Biochemist: What is the target, and where does the antibody Fv meet it?

Target sequence: MYDITETGEEIFSEMLREFPEKIATNNAEFLVRIALFEKLDYEGRKEILTIRQDVLHKQLTAIQSLHVSSSFITEVIEFSKSRIEHELLWITSLMKKI

Starting Fv: VH: QVQLQESGPGLVKPSETLSLTCTVSGGSISSGDYNWGWIRQPPGKGLEWIGSINYDGKTYYNPSLKSRVTISVDTSKNQFSLKMNSMTAADTAVYYCARDPLGFDEENFTILMGVLEYWGQGTLVTVSS VL: QSALTQPPSVSGAPGQRVAISCTGSSAKVFRFVYMHWYQQLPRTAPKLLIYGSFNRPSGVPDRFSGSQSGTSASLVITGLQPEDEADYFCQSYDVSLDAKVFGTGTKVTVL

Structural biologist: It is a PadR family transcriptional regulator from the Bacillus cereus group. The site centres on the helix spanning D54 to S65 and the following loop, with E21 nearby. Numbering runs sequentially along each chain. Every structure and effect here comes from comparing computed models, not from measurement.

Biochemist: Heavy-chain M113 in CDR-H3 touches target A62 and S65. Light-chain F32 in CDR-L1 lies against target D54, H57 and K58, its backbone hydrogen-bonding to T61. Does M113A/F32Y sacrifice binding strength?

Structural biologist: No, predicted strength improves, and this becomes the parent sequence. A113 meets target A62 and L66, while Y32 keeps the old contacts. Alanine may fit the helix better, but neither mutation is tested alone here.

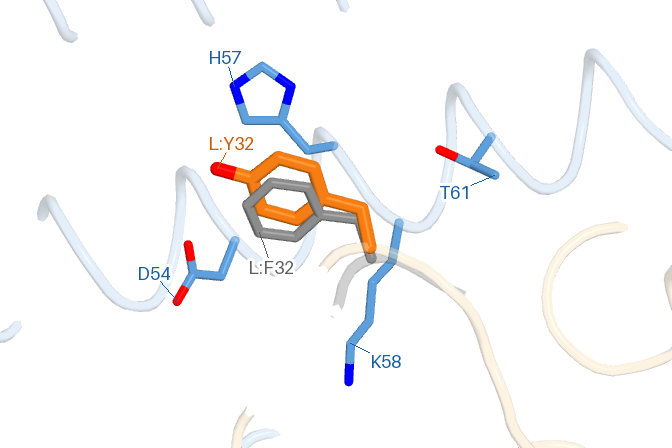
Light-chain F32Y, old side chain gray and new orange, with target D54, H57, K58 and T61 in blue. These views use one predicted model apiece and draw its polar contacts as dashes; the text counts only contacts that most of the models share.

Biochemist: Heavy-chain G32 in CDR-H1 grazes target I73. Does G32D favour binding or disfavour it?

Structural biologist: Neither, the models suggest. Aspartate rests against I73, but a charged group probably gains little from a hydrophobic partner.

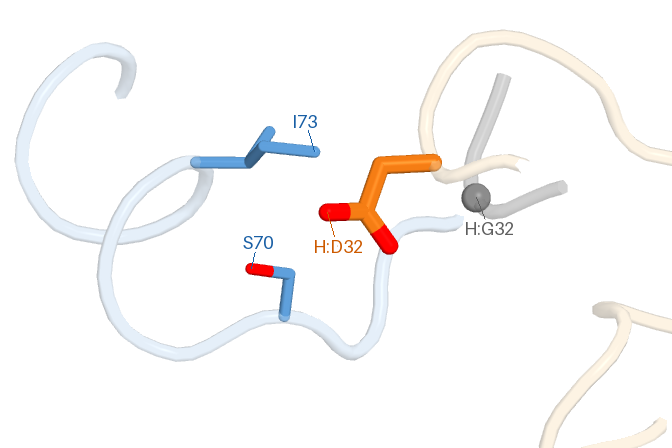
Heavy-chain G32D with target S70 and I73.

Biochemist: Heavy-chain Y55 in CDR-H2 just reaches target S69. What does Y55F do to affinity?

Structural biologist: It leaves predicted affinity alone, so the parent sequence stands. Phenylalanine is equally peripheral, suggesting the hydroxyl contributes little.

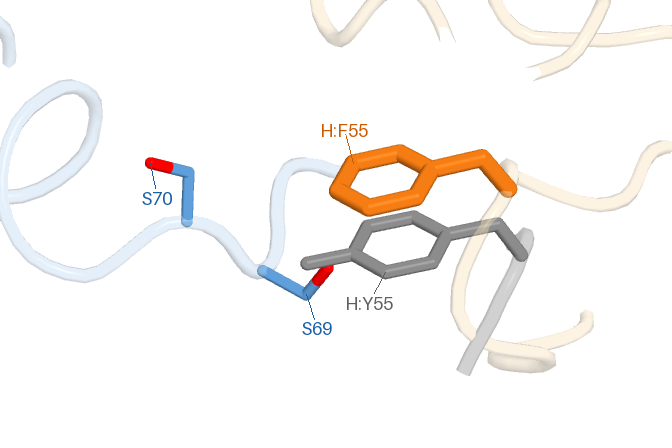
Heavy-chain Y55F with target S69 and S70.

Biochemist: Light-chain Y34 in CDR-L1 leans on target K58. Does Y34D lose or gain affinity?

Structural biologist: It loses predicted affinity. Aspartate forms a salt bridge with K58 but approaches target E21. Repulsion and the missing ring may outweigh the bridge.

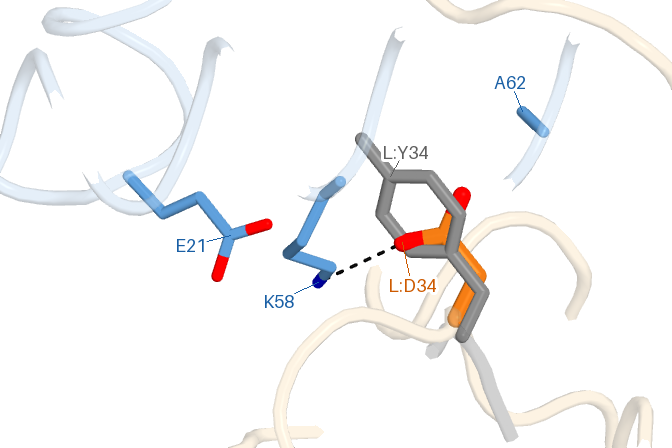
Light-chain Y34D with target E21, K58 and A62.

Biochemist: Light-chain Y32 covers target D54, H57 and K58. Does the Y32I design hold on more tightly?

Structural biologist: Seemingly not; its modelled grip loosens. Isoleucine only brushes K58, and the backbone bond to target T61 disappears. A short, branched side chain apparently cannot replace a broad ring.

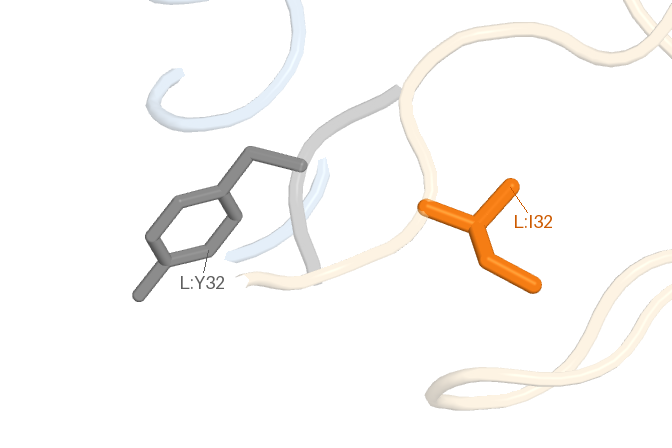
Light-chain Y32I, with the old binder laid onto the new pose and no target residue close enough to draw.

Biochemist: Besides that ring, light-chain D98 in CDR-L3 hydrogen-bonds to target H67. Explain whether light-chain Y32F/D98G gains or loses affinity.

Structural biologist: It loses computed affinity. F32 keeps the ring contacts but not the T61 bond, and G98 lets go of H67. Losing these polar links may explain it.

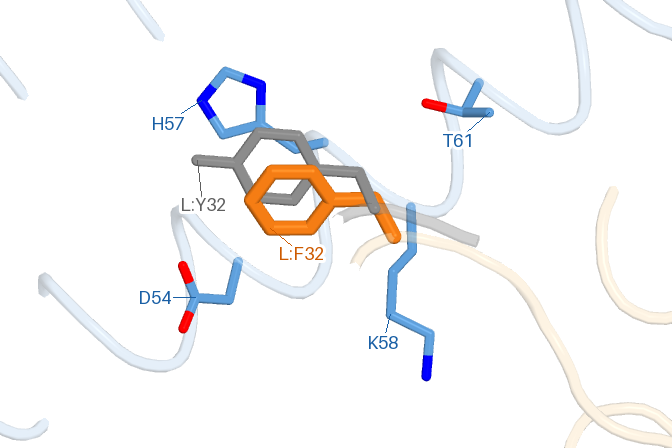
Light-chain Y32F with target D54, H57, K58 and T61.

Biochemist: Heavy-chain Y60 in CDR-H2 sits against target H67. Does Y60F, with light-chain Y32A over the helix, sacrifice binding strength?

Structural biologist: Yes, predicted strength is sacrificed. F60 still meets H67, whereas A32 retains only the backbone bond to T61. The absent ring is the likelier cause, though the two are not separated.

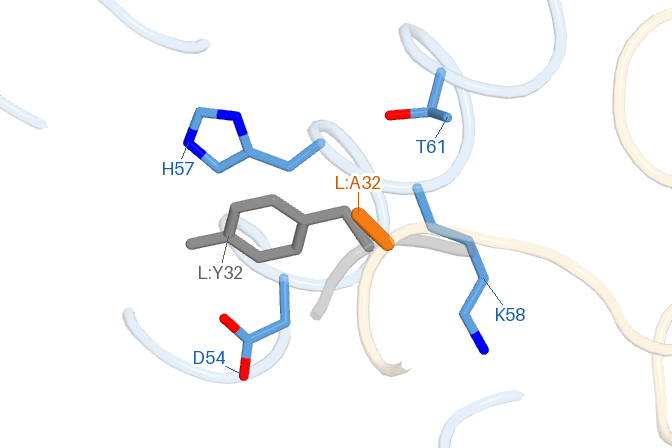
Light-chain Y32A with target D54, H57, K58 and T61.

Biochemist: Light-chain S53 in CDR-L2 has no stable contact, and light-chain V95 in CDR-L3 skims target T61 and Q64. Does S53D/V95T favour binding or disfavour it?

Structural biologist: It favours predicted binding, and both mutations join the parent sequence. D53 forms a salt bridge with target K58 despite lying against negatively charged E21, while T95 stays marginal. The bridge plausibly helps, and unlike Y34D it costs no ring, but its effect is not isolated.

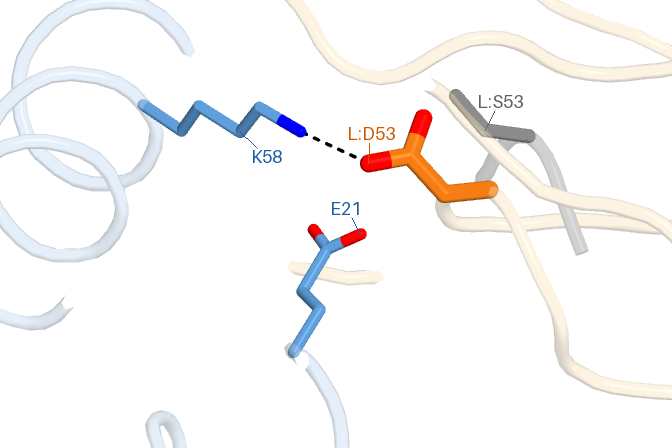
Light-chain S53D with target E21 and K58.

Biochemist: Light-chain Y32 now touches target D54 and H57 and bonds to T61. What does Y32F alone do to affinity?

Structural biologist: Expected affinity is about unchanged, and tyrosine stays. Phenylalanine keeps those contacts, so the hydroxyl looks dispensable. That points towards heavy-chain M113A and light-chain D98G in the earlier pairs, although the background differs.

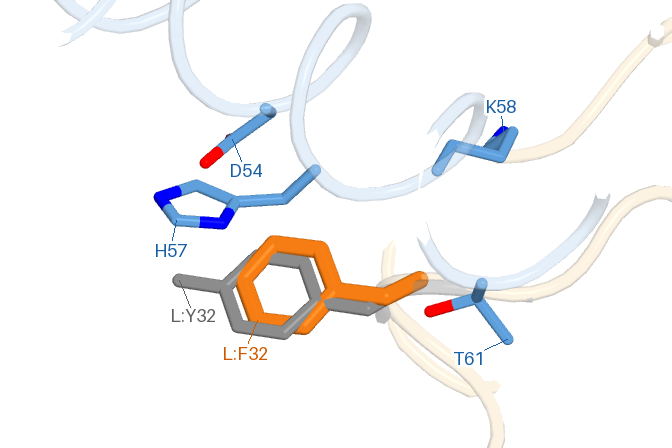
Light-chain Y32F with target D54, H57, K58 and T61.

Biochemist: Heavy-chain G114 in CDR-H3 grazes target S65, and light-chain F54 in CDR-L2 rests on target E21 and K22. Does G114S/F54N lose or gain affinity?

Structural biologist: It loses predicted affinity. S114 hydrogen-bonds to S65, but N54 makes no lasting contact. Losing the ring, which can cover the aliphatic parts of charged side chains, probably outweighs the new bond.

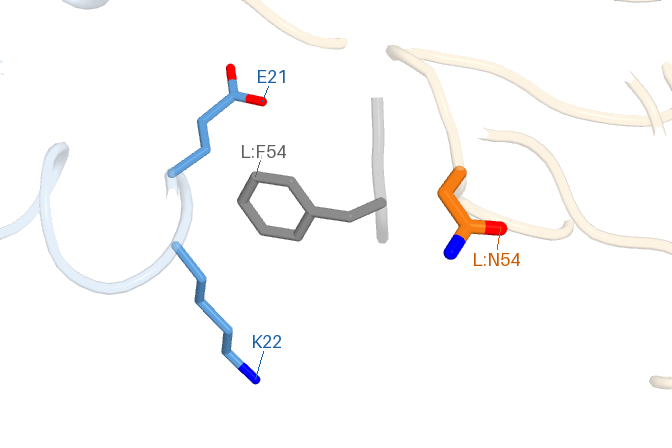
Light-chain F54N with target E21 and K22.

Biochemist: At that same glycine beside target S65, does heavy-chain G114Q give a tighter hold?

Structural biologist: Seemingly yes, by prediction, and it enters the parent sequence. Glutamine lies against S65 and hydrogen-bonds to its backbone, apparently spanning a gap that glycine leaves open. Light-chain F54 also reaches target T25.

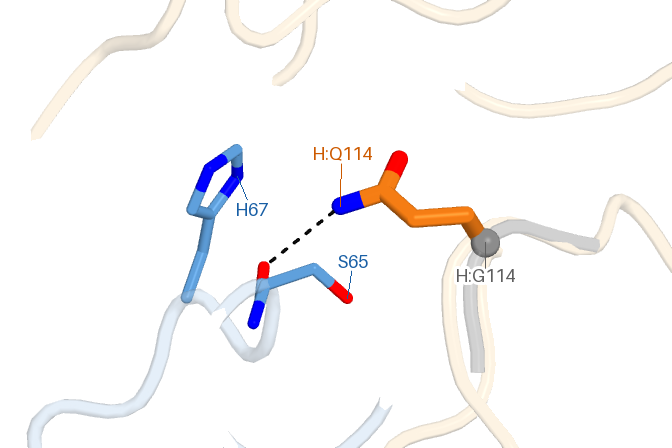
Heavy-chain G114Q with target S65 and H67.

Biochemist: Heavy-chain D33 in CDR-H1 brushes target I73, and heavy-chain L102 in CDR-H3 contacts target H67 and V68. Does D33L/L102Y favour binding or disfavour it?

Structural biologist: Neither, in the models, so the pair is not kept. L33 remains peripheral, while Y102 meets target L66, V68 and I73 but leaves H67, perhaps an even trade.

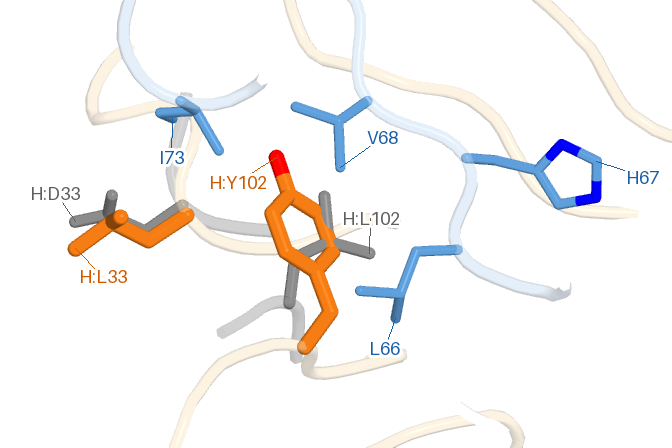
Heavy-chain D33L/L102Y with target L66, H67, V68 and I73.

Biochemist: Heavy-chain S31 in CDR-H1 lacks a consistent contact, while light-chain F54 spans target E21, K22 and T25. What does S31D/F54S do to affinity?

Structural biologist: It greatly reduces predicted affinity. Neither new residue engages the target. Uncovering the F54 patch seems the main cost, though D31 may contribute.

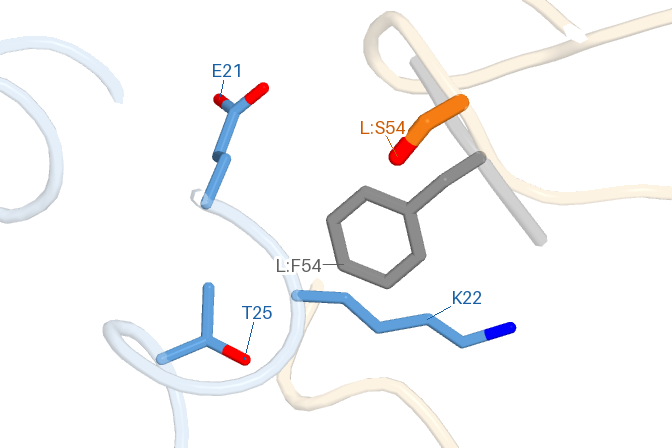
Light-chain F54S with target E21, K22 and T25.

Biochemist: Light-chain Y32 covers target D54, H57 and K58, and light-chain F54 the E21 patch. Does Y32I/F54Y lose or gain affinity?

Structural biologist: It loses computed affinity. I32 keeps only the backbone bond to T61, while Y54 holds E21 and K22 but not T25. This fits the earlier cost of Y32I and leaves F54Y unresolved.

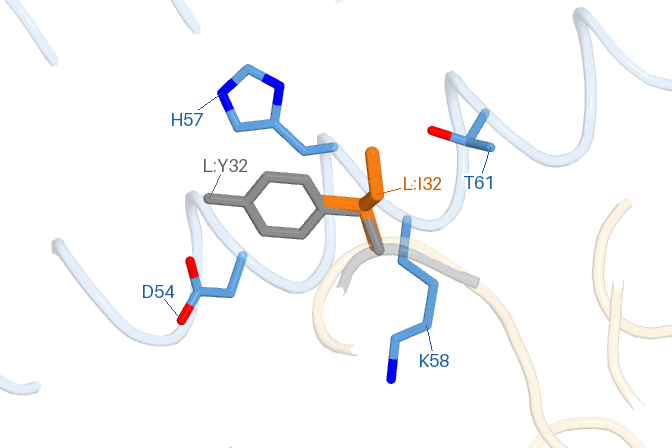
Light-chain Y32I with target D54, H57, K58 and T61.

Biochemist: Heavy-chain A113 nestles against target A62 and L66. With light-chain F54 also changed over the E21 patch, does A113L/F54S hold on more tightly?

Structural biologist: Seemingly not; its predicted grip loosens sharply. The binder cannot be placed reliably, so contacts offer no explanation. Crowding by leucine and loss of the ring are both possible.

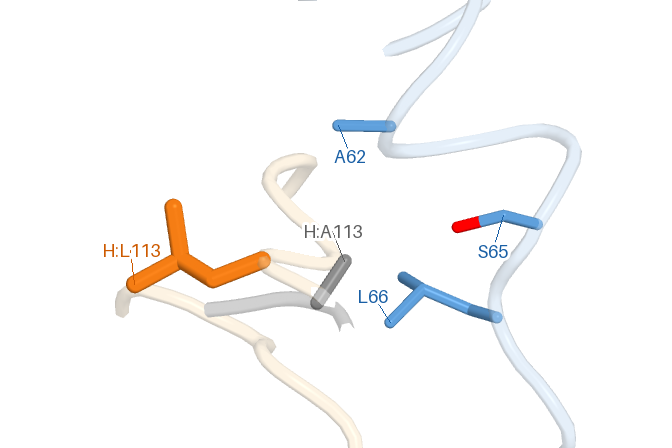
Heavy-chain A113L, laid onto the earlier design's pose, with target A62, S65 and L66.

Biochemist: Returning to the rings on target H57 and E21, explain whether light-chain Y32W/F54H gains or loses affinity.

Structural biologist: It loses a great deal of predicted affinity. W32 touches target D54 and H57, keeps the T61 bond and adds one to D54, but leaves K58. H54 scarcely reaches E21 and K22. Histidine may be too small and polar, though tryptophan could share the blame.

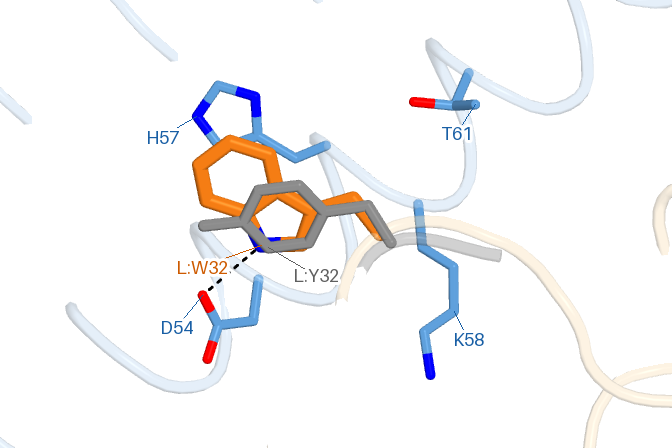
Light-chain Y32W with target D54, H57, K58 and T61.

Biochemist: Heavy-chain L102 contacts target H67 and V68, and light-chain D98 bonds to H67. Does L102E/D98N sacrifice binding strength?

Structural biologist: Yes, modelled strength falls. E102 keeps only H67, N98 disengages, and heavy-chain N35 loses its bond to the H67 backbone. This loop may need both a hydrophobic partner for V68 and a carboxylate positioned for H67.

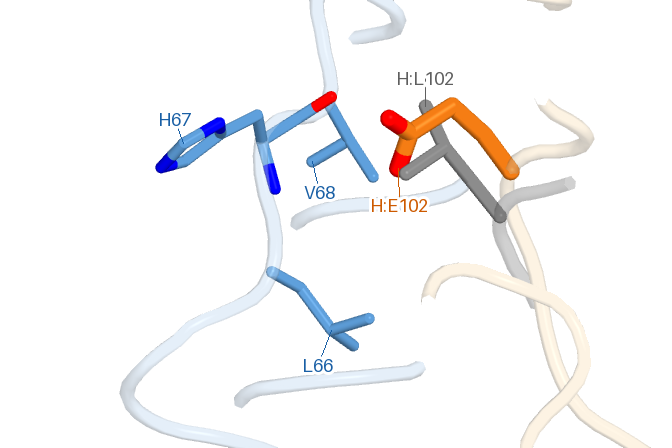
Heavy-chain L102E with target L66, H67 and V68.

Biochemist: Light-chain V33 in CDR-L1 lightly touches target K58 and T61. Does V33N favour binding or disfavour it?

Structural biologist: It disfavours predicted binding. Asparagine's similar contacts do not explain why. Heavy-chain I111 loses target A62 and I63, and heavy-chain A113 loses A62, so valine may help position CDR-H3.

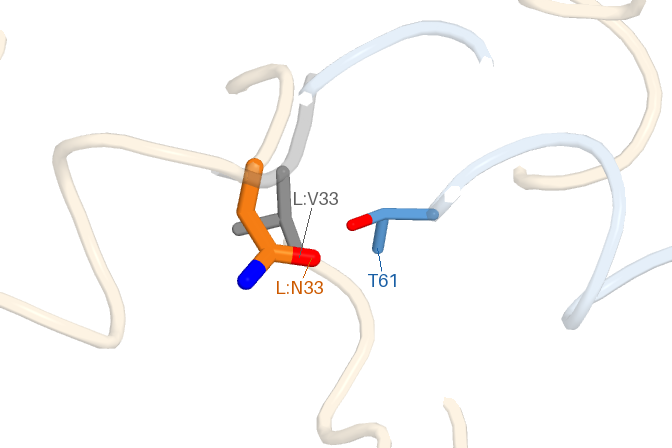
Light-chain V33N with target T61.

Biochemist: Which design is best overall?

Structural biologist: The one with heavy-chain M113A/G114Q and light-chain F32Y/S53D/V95T. It is predicted to bind far better than the start, with a confidently modelled interface.

Its sequence: VH: QVQLQESGPGLVKPSETLSLTCTVSGGSISSGDYNWGWIRQPPGKGLEWIGSINYDGKTYYNPSLKSRVTISVDTSKNQFSLKMNSMTAADTAVYYCARDPLGFDEENFTILAQVLEYWGQGTLVTVSS VL: QSALTQPPSVSGAPGQRVAISCTGSSAKVFRYVYMHWYQQLPRTAPKLLIYGDFNRPSGVPDRFSGSQSGTSASLVITGLQPEDEADYFCQSYDTSLDAKVFGTGTKVTVL

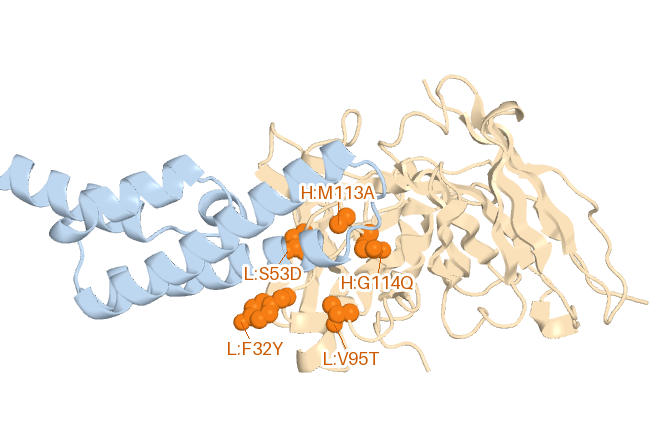
The final complex, target pale blue and binder pale orange, with side chains that differ from the start as orange spheres.

Biochemist: What does this target want from a binder?

Structural biologist: On the light chain, the predictions favour rings: tyrosine or phenylalanine at 32 over target D54 and H57, Y34 against K58, and F54 across E21, K22 and T25. They also favour light-chain aspartates at 53, facing target K58, and at 98, facing H67.

On the heavy chain, they favour a small residue at 113 beside target A62 and L66, glutamine at 114 reaching the S65 backbone, and a hydrophobic or aromatic residue at 102 against V68. Heavy-chain I111 on the helix, and N35, D56 and Y60 on the loop, also support the modelled interface.

They disfavour trading the light-chain rings for smaller or more polar side chains, even when a new polar bond appears, and placing asparagine at light-chain 33. Light-chain 53, 54 and 98 and heavy-chain 113 change only alongside other mutations, as does heavy-chain 102, so their individual roles remain inferences.